Our target was a winged helix-turn-helix DNA-binding domain. The site was a largely helical surface, with a hydrophobic middle and polar edges, and the binder was an antibody Fv. Every structure and binding outcome here came from computation, not from experiment.

The target sequence: MNRSLIKKLWKLGDKQFIDYALSCARLTLRERETVQYLLFDGLTQEQAAEKMDISTRGLQGLWSCSVEKILLVPGTIPYINSL

The starting Fv, numbered sequentially along each chain: VH: QVQLVQSGAEVKKPGASVKVSCKASGYTFTNLVISWVRQAPGQGLEWMGVILPPGYAFYAQKLQGRVTMTTDTSTSTAYMELRSLRSDDTAVYYCARLAETYFDVWGQGTTVTVSS VL: DIQMTQSPSSLSASVGDRVTITCRASEDVLKYLSWYQQKPGKAPKLLIYAVSSLQTGVPSRFSGSGSGTDFTLTISSLQPEDFATYYCQQLLSNPTFGQGTKLEIK

In silico complex, binder last:
């Protein structure tokens, strides 16, 4: 569910809103790397985990936290649903 | 101490417009997300829309075309304007801060009465 | 839009009773479920957010539980100041509220 919402947000491609959401989400450095690889660079989870020198399970944990933090930025869900 | 203080009660005729203000204190206004919710007499809560940085506003489908939500950062004030008023727009209008996925601070409400 | 249905619509209870109010969503709302209390002539007040998290300043006799589509607000020992109308609300989509549950003194 959350992963479908985050994909919808990125599909819209609104750079201004994405920058707002990322600036407010307070992602850790490793969470931001995860978002970079999976949402911006289009890597698979296995590819991102390899680049970060961590297990795929560790990457999936970072990914789940990242998605939740982004979606909890105030206004993000209303923005996604307005379209 | 975070507070939202709304403008006073309004009485309007059908076809008129109303603009309700919501002044925030105890916040940095630039990060504030304000939603508007109304409640007709004896009825439940109805979401009207939201305004958020960087100036995005989104409205309930039923109100699209009749409502405008704005902010004035210099006065830390949000506004909701509802146009072409009808008798079924009679309600108490609330502003509320959206925190994550819930409304944690509410204004005191503004009664708008639309009567012919 | 996601519809929120509360049960019961009204409830009579005595001080000291354990009270349970339920809320059913028309589809899975994840953790994006909150509960509000509203007294006559007053604005709603947040009680519970993220299903079960208690808002600051809310007495511990209030609790929330549930998952998916079925959620419950519980008041463990009803106090005189708890007679009010209670609303659930989801924000997985555009916010929608339940129709409310009026809690009255027996």
């Amino acid at each position: 569910m959350n992963r479908s919402l985050i994909k919808k947000l990125w599909k819209l491609g609104d750079k201004q809103f994405i920058d707002y959401a990322l600036s407010c989400a307070r992602l850790t450095l490793r969470e931001r790397e995860t978002v970079q690889y999976l949402l911006f660079d289009g890597l698979t989870q296995e590819q991102a985990a390899e680049k970060m020198d961590i297990s795929t399970r560790g990457l999936q944990g970072l990914w789940s936290c990242s998605v939740e933090k982004i979606l909890l930025v105030p206004g993000t869900i209303p923005y996604i649903n307005s379209l | 101490q975070v507070q939202l203080v709304q403008s006073g009660a309004e009485v309007k005729k059908p076809g008129a417009s109303v603009k309700v203000s919501c002044k925030a204190s105890g916040y940095t206004f630039t990060n504030l997300v304000i939603s508007w919710v109304r409640q007709a007499p004896g009825q439940g809560l109805e979401w009207m829309g939201v305004i958020l940085p960087p100036g995005y506003a989104f409205y309930a489908q039923k109100l699209q075309g009749r409502v405008t939500m704005t902010t004035d950062t210099s006065t830390s004030t949000a506004y909701m304007e509802l146009r072409s008023l009808r008798s079924d727009d009679t309600a108490v209008y609330y502003c509320a801060r959206l925190a994550e996925t819930y409304f944690d601070v509410w204004g005191q409400g503004t009664t708008v009465t639309v009567s012919s | 839009d996601i519809q929120m249905t509360q049960s019961p619509s009204s409830l009579s209870a005595s001080v000291g009773d354990r009270v349970t109010i339920t809320c059913r969503a028309s589809e899975d709302v994840l953790k994006y479920l909150s509960w509000y209390q509203q007294k006559p002539g007053k604005a709603p007040k947040l009680l519970i957010y993220a299903v079960s998290s208690l808002q600051t300043g809310v007495p511990s006799r209030f609790s929330g539980s549930g998952s998916g589509t079925d959620f419950t607000l519980t008041i463990s020992s009803l106090q005189p100041e708890d007679f009010a109308t209670y609303y659930c609300q989801q924000l997985l989509s555009n916010p929608t509220f339940g129709q409310g549950t009026k809690l009255e003194i027996k």

At the outset, the heavy chain's CDR-H2 covered the target's F17, Y20 and Y79, and its CDR-H3 touched L72. The light chain met I77, P78 and the N-terminus. Each candidate was made from the template, meaning the best design so far, and compared with it.

## Heavy-chain P54I

We began with P54I in CDR-H2, where the proline rested against the target's Q16. With this mutation applied, predicted binding went up.

The isoleucine kept that contact, reached F17 and Y20, and made a backbone hydrogen bond to Q16. Its hydrophobic side chain probably covered those aromatic rings better. Elsewhere, heavy-chain V50 and F58 picked up the target's P78, while light-chain L91 lost it. This became the template.

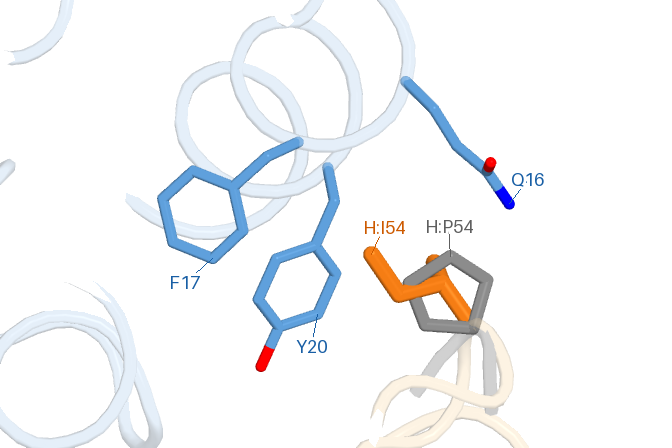
Heavy-chain P54I beside the target's Q16, F17 and Y20, with the old side chain in gray, the new one in orange and target residues in blue. Only one of the repeated predictions is pictured each time, with dashes for its possible hydrogen bonds; some don't hold up in repeat predictions, and the text doesn't count them.

## Light-chain L33F

Next came L33F in CDR-L1, at a leucine with no steady contact with the target. Relative to the template, it was predicted to be neutral for binding.

The phenylalanine found no steady contact either, so the extra bulk apparently had nothing to offer the interface. We kept the leucine.

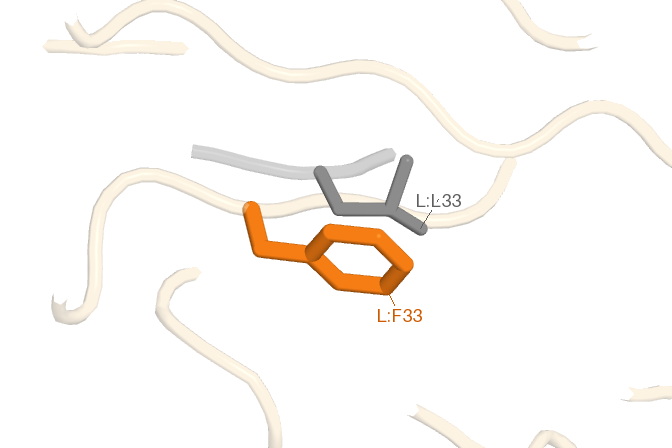
Light-chain L33F, with no target residue near enough to be drawn.

## Heavy-chain I54R

I54R replaced the isoleucine that lay against the target's Q16, F17 and Y20. This variant's predicted affinity decreased sharply.

The complex could no longer be modelled with confidence, so there were no reliable contacts to read. A long, charged side chain was plausibly a poor match for a spot that favored compact hydrophobic packing. The isoleucine stayed.

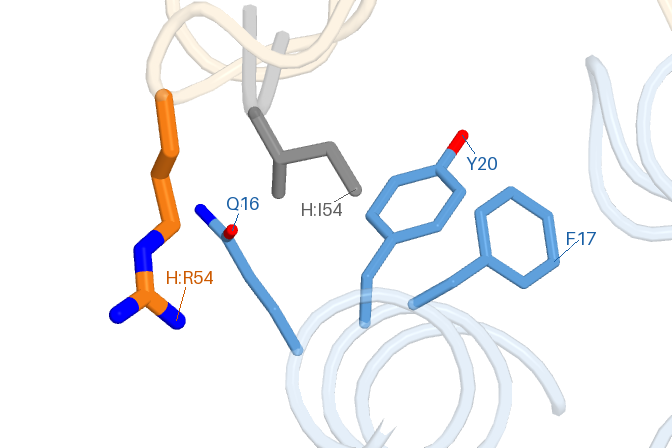
Heavy-chain I54R with the target's Q16, F17 and Y20.

## Heavy-chain E100I

In CDR-H3, E100I changed a glutamate that packed against the target's L72. After the mutation, modelled binding deteriorated.

The isoleucine still touched L72, so the contacts did not explain the loss. You might expect a hydrophobic residue to suit a leucine, but isoleucine branches right next to the backbone, which may have been awkward in this loop. The template was unchanged.

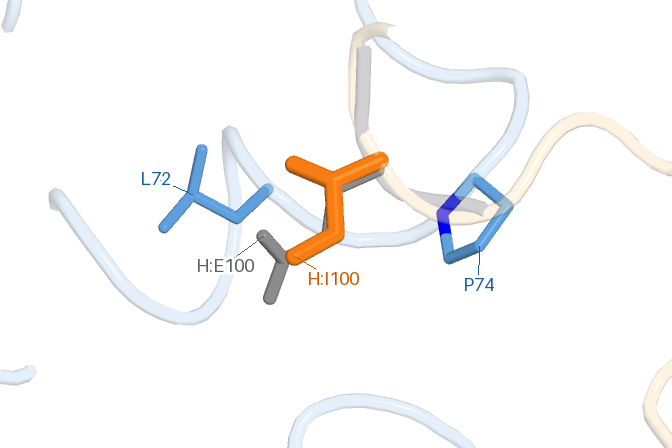
Heavy-chain E100I with the target's L72 and P74.

## Light-chain L91F

L91F sat in CDR-L3, where the leucine by now only grazed the target's I77. When we introduced it, the prediction was tighter binding.

The phenylalanine packed against both I77 and P78, and light-chain N94 gained a hydrogen bond to the target's N81. The larger ring likely filled space that leucine had left open, and aromatic faces tend to pack well against proline. We carried this mutation forward.

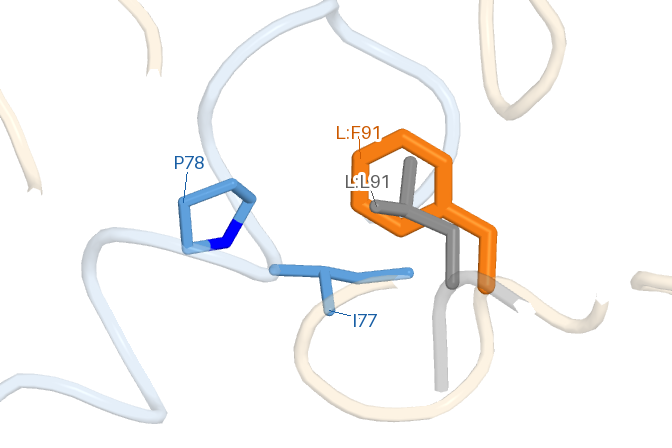
Light-chain L91F with the target's I77 and P78.

## Heavy-chain F58Y

F58Y added a hydroxyl to a CDR-H2 ring that lay on the target's P78, Y79 and S82. The mutant was expected to bind less avidly than the template.

The tyrosine touched the same residues, and light-chain Y32 even gained a hydrogen bond to the target's N2. The contacts thus gave no clear explanation, though partly burying a hydroxyl without a partner could have been costly. We retained the phenylalanine.

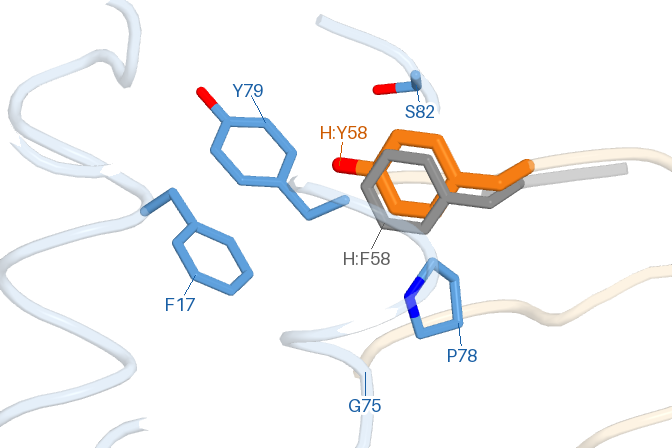
Heavy-chain F58Y with the target's F17, G75, P78, Y79 and S82.

## Heavy-chain Y56D

Y56D changed a CDR-H2 tyrosine that hydrogen-bonded to the target's D14 and Q16 and also packed against F17 and Y79. With it in place, computed binding went down.

The aspartate made no steady contact, and heavy-chain L52 lost the target's Y20, although light-chain Y32 again gained its bond to N2. Aspartate was probably too short to do the tyrosine's work, and its charge may have been repelled by D14. The tyrosine stayed.

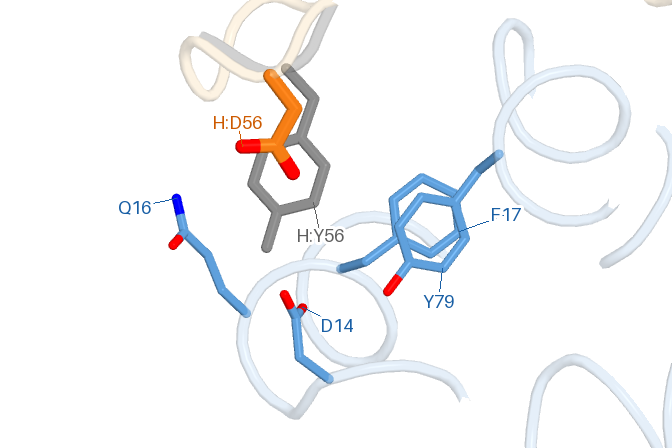
Heavy-chain Y56D with the target's D14, Q16, F17 and Y79.

## Light-chain F91V

F91V swapped out the ring that covered the target's I77 and P78. The prediction was that this would be detrimental to binding.

The valine only brushed I77. Light-chain N94 lost its hydrogen bond to the target's N81, and heavy-chain L52 slipped off Y20. With both leucine and valine trailing phenylalanine, this position seemed to need the ring's size and reach, so the template kept it.

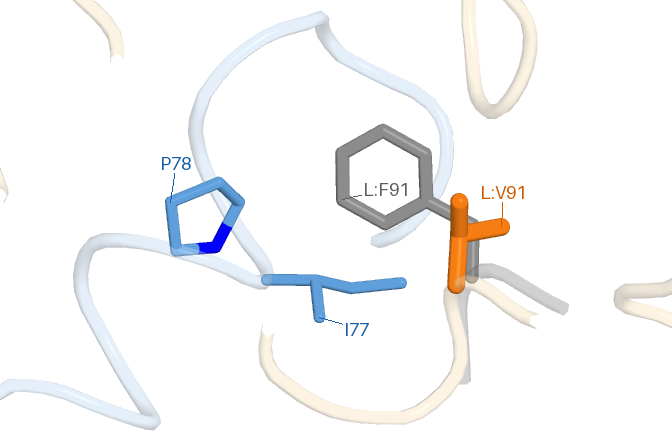
Light-chain F91V with the target's I77 and P78.

## Heavy-chain A99S

A99S altered a CDR-H3 alanine that made only glancing contact with the target's P74. The variant's computed affinity was maintained.

The serine's contact was just as faint. A small residue on the fringe could apparently take a hydroxyl with little consequence, and we did not adopt it.

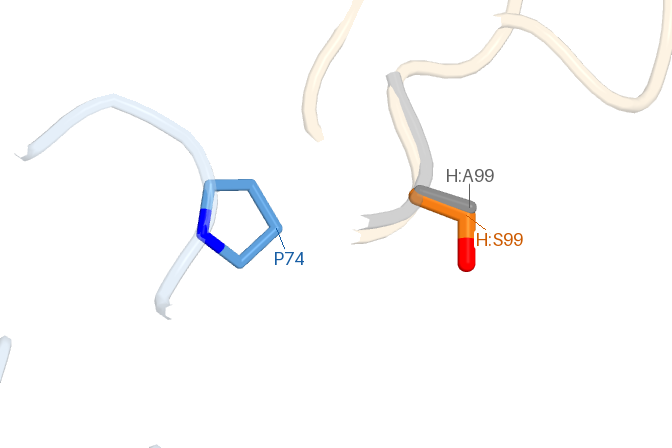
Heavy-chain A99S with the target's P74.

## Heavy-chain I54P

I54P put the original proline back, replacing an isoleucine that packed on the target's F17 and Y20 and bonded to Q16 through its backbone. Predicted binding deteriorated after this reversion.

The proline touched Q16 and Y20 but missed F17. Heavy-chain L52 lost Y20, and heavy-chain Y56 traded its hydrogen bond with Q16 for one with the F17 backbone. Notice that the proline kept the backbone bond to Q16, which suggested that isoleucine's advantage lay mainly in side-chain packing. Isoleucine remained in the template.

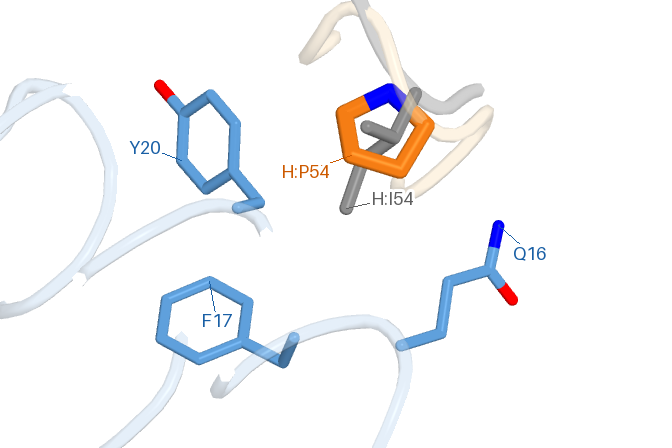
Heavy-chain I54P with the target's Q16, F17 and Y20.

## Light-chain N94D

In CDR-L3, N94D replaced an asparagine that touched and hydrogen-bonded to the target's N81. When we introduced it, modelled binding held steady.

The aspartate lost the bond and scarcely reached N81. That bond was probably worth little, as is common where water can stand in for a partner. We stayed with asparagine.

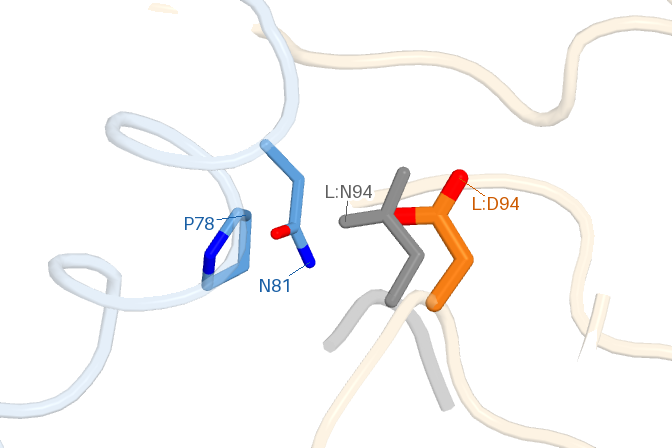
Light-chain N94D with the target's P78 and N81.

## Heavy-chain E100M

E100M returned us to the glutamate resting on the target's L72. This mutant was expected to bind about as avidly as the template.

The methionine also packed on L72, so the negative charge looked dispensable. Glutamate and methionine are both long and unbranched near the backbone, unlike isoleucine, which pointed to shape as the requirement. The glutamate stayed.

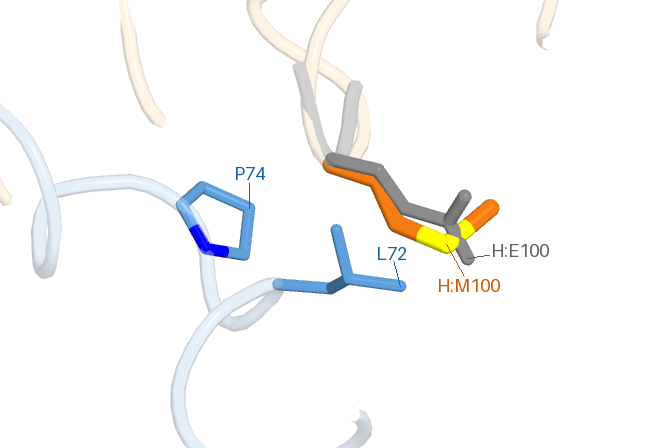
Heavy-chain E100M with the target's L72 and P74.

## Heavy-chain T101V

One residue along, T101V changed a threonine that lightly brushed the target's L72 and I77. With this mutation applied, predicted binding went up.

The valine packed against L72, and light-chain Y32 gained contact with the target's L71. Valine has nearly threonine's shape, with a methyl in place of the hydroxyl, so the gain likely came from presenting a nonpolar surface to a nonpolar patch. This became the template.

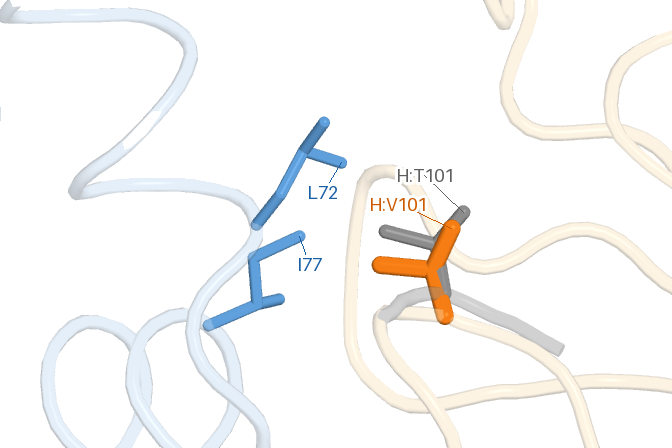
Heavy-chain T101V with the target's L72 and I77.

## Heavy-chain E100I beside V101

We then saw E100I on the updated template, where the glutamate still lay against the target's L72. It was predicted to be strongly detrimental to binding.

The isoleucine itself kept L72, but heavy-chain V101 lost it, and light-chain Y32 came away from the target's L71 and I77. A branched residue here may have distorted the loop and displaced its neighbors. We again kept the glutamate.

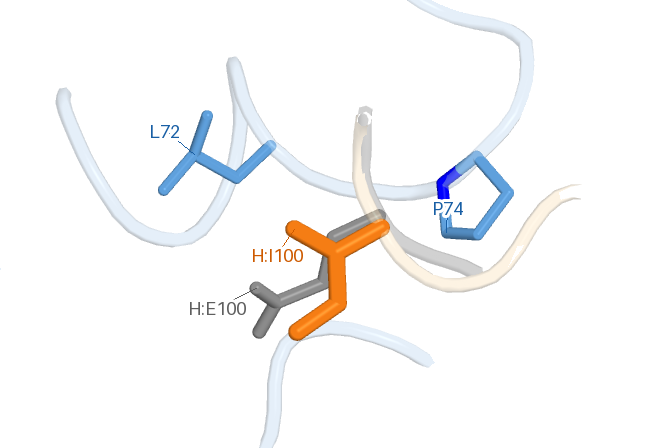
Heavy-chain E100I on the V101 template, with the target's L72 and P74.

## Heavy-chain L52A

L52A shortened a CDR-H2 leucine nestled against the target's F17, Y20 and G75. The variant's modelled affinity decreased steeply.

The alanine had no steady contact. Heavy-chain I54 and Y56 both lost their hydrogen bonds to the target's Q16, and light-chain Y32 lost L71. The leucine therefore appeared to be an anchor that also held the surrounding loop in position, and it stayed.

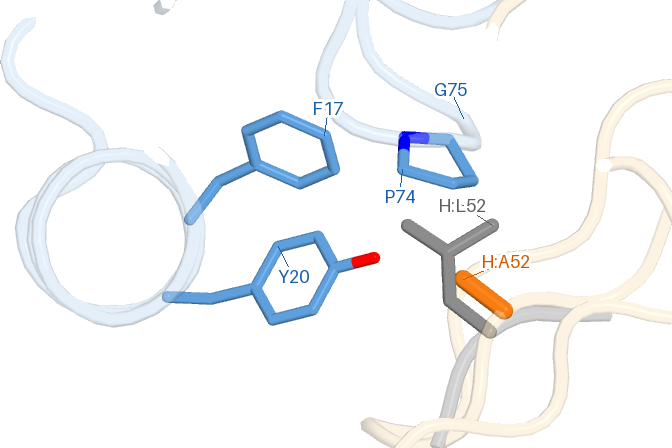
Heavy-chain L52A with the target's F17, Y20, P74 and G75.

## Light-chain L30E

In CDR-L1, L30E replaced a leucine that only skimmed the target's N2. After this mutation, computed binding improved.

The glutamate formed a salt bridge with the target's R3, and the backbone of light-chain L92 hydrogen-bonded to N2. Some contacts went: heavy-chain Y56 with F17, light-chain Y32 with L71, and light-chain N94's hydrogen bond with N81. Exchanging an underused hydrophobic residue for a complementary charge evidently outweighed them, and we kept it.

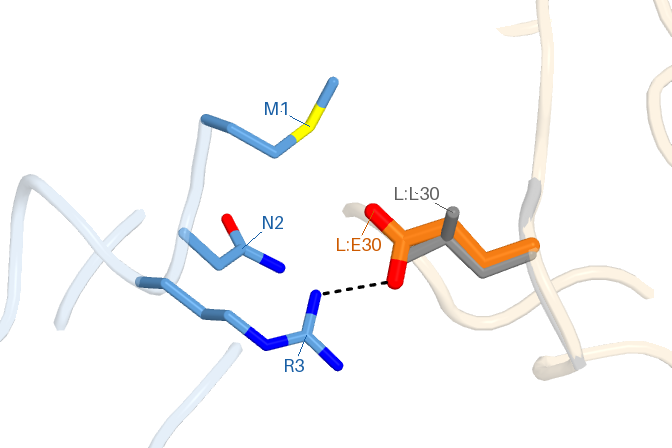
Light-chain L30E with the target's M1, N2 and R3.

## The resulting design

That candidate was the best overall, carrying heavy-chain P54I/T101V and light-chain L30E/L91F. It was predicted to bind far better than the starting Fv, with a confidently modelled interface.

Its sequence: VH: QVQLVQSGAEVKKPGASVKVSCKASGYTFTNLVISWVRQAPGQGLEWMGVILPIGYAFYAQKLQGRVTMTTDTSTSTAYMELRSLRSDDTAVYYCARLAEVYFDVWGQGTTVTVSS VL: DIQMTQSPSSLSASVGDRVTITCRASEDVEKYLSWYQQKPGKAPKLLIYAVSSLQTGVPSRFSGSGSGTDFTLTISSLQPEDFATYYCQQFLSNPTFGQGTKLEIK

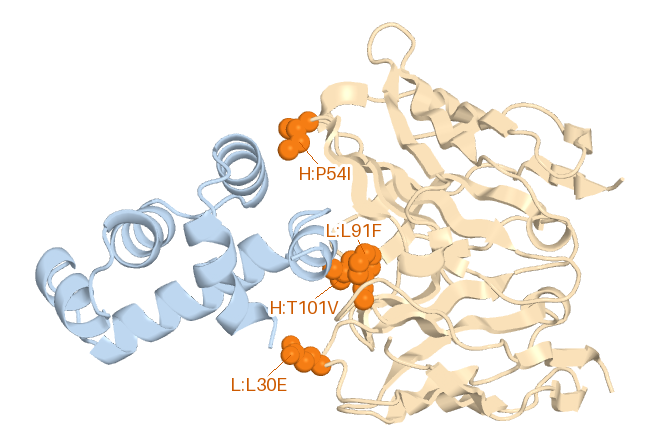
The whole final complex, with the target in pale blue, the binder in pale orange and side chains that differ from the start as orange spheres.

So what did this target want? The predictions favored close hydrophobic packing across the middle of the site. On the heavy chain, that meant leucine at 52 and isoleucine at 54 against the target's F17 and Y20, phenylalanine at 58 over P78 and Y79, and valine at 101 against L72. Heavy-chain 100 suited a long, unbranched side chain, charged or not. On the light chain, phenylalanine at 91 was preferred for covering I77 and P78.

At the edges, the predictions favored polar groups with a partner in reach: heavy-chain Y56 for the target's D14 and Q16, and light-chain E30 for R3. The mutations tried at heavy-chain 99 and light-chain 33 and 94 made little difference.

What they disfavored was shrinking heavy-chain L52 or light-chain F91 and, on the heavy chain, placing arginine or proline at 54, aspartate at 56, an extra hydroxyl at 58 or isoleucine at 100.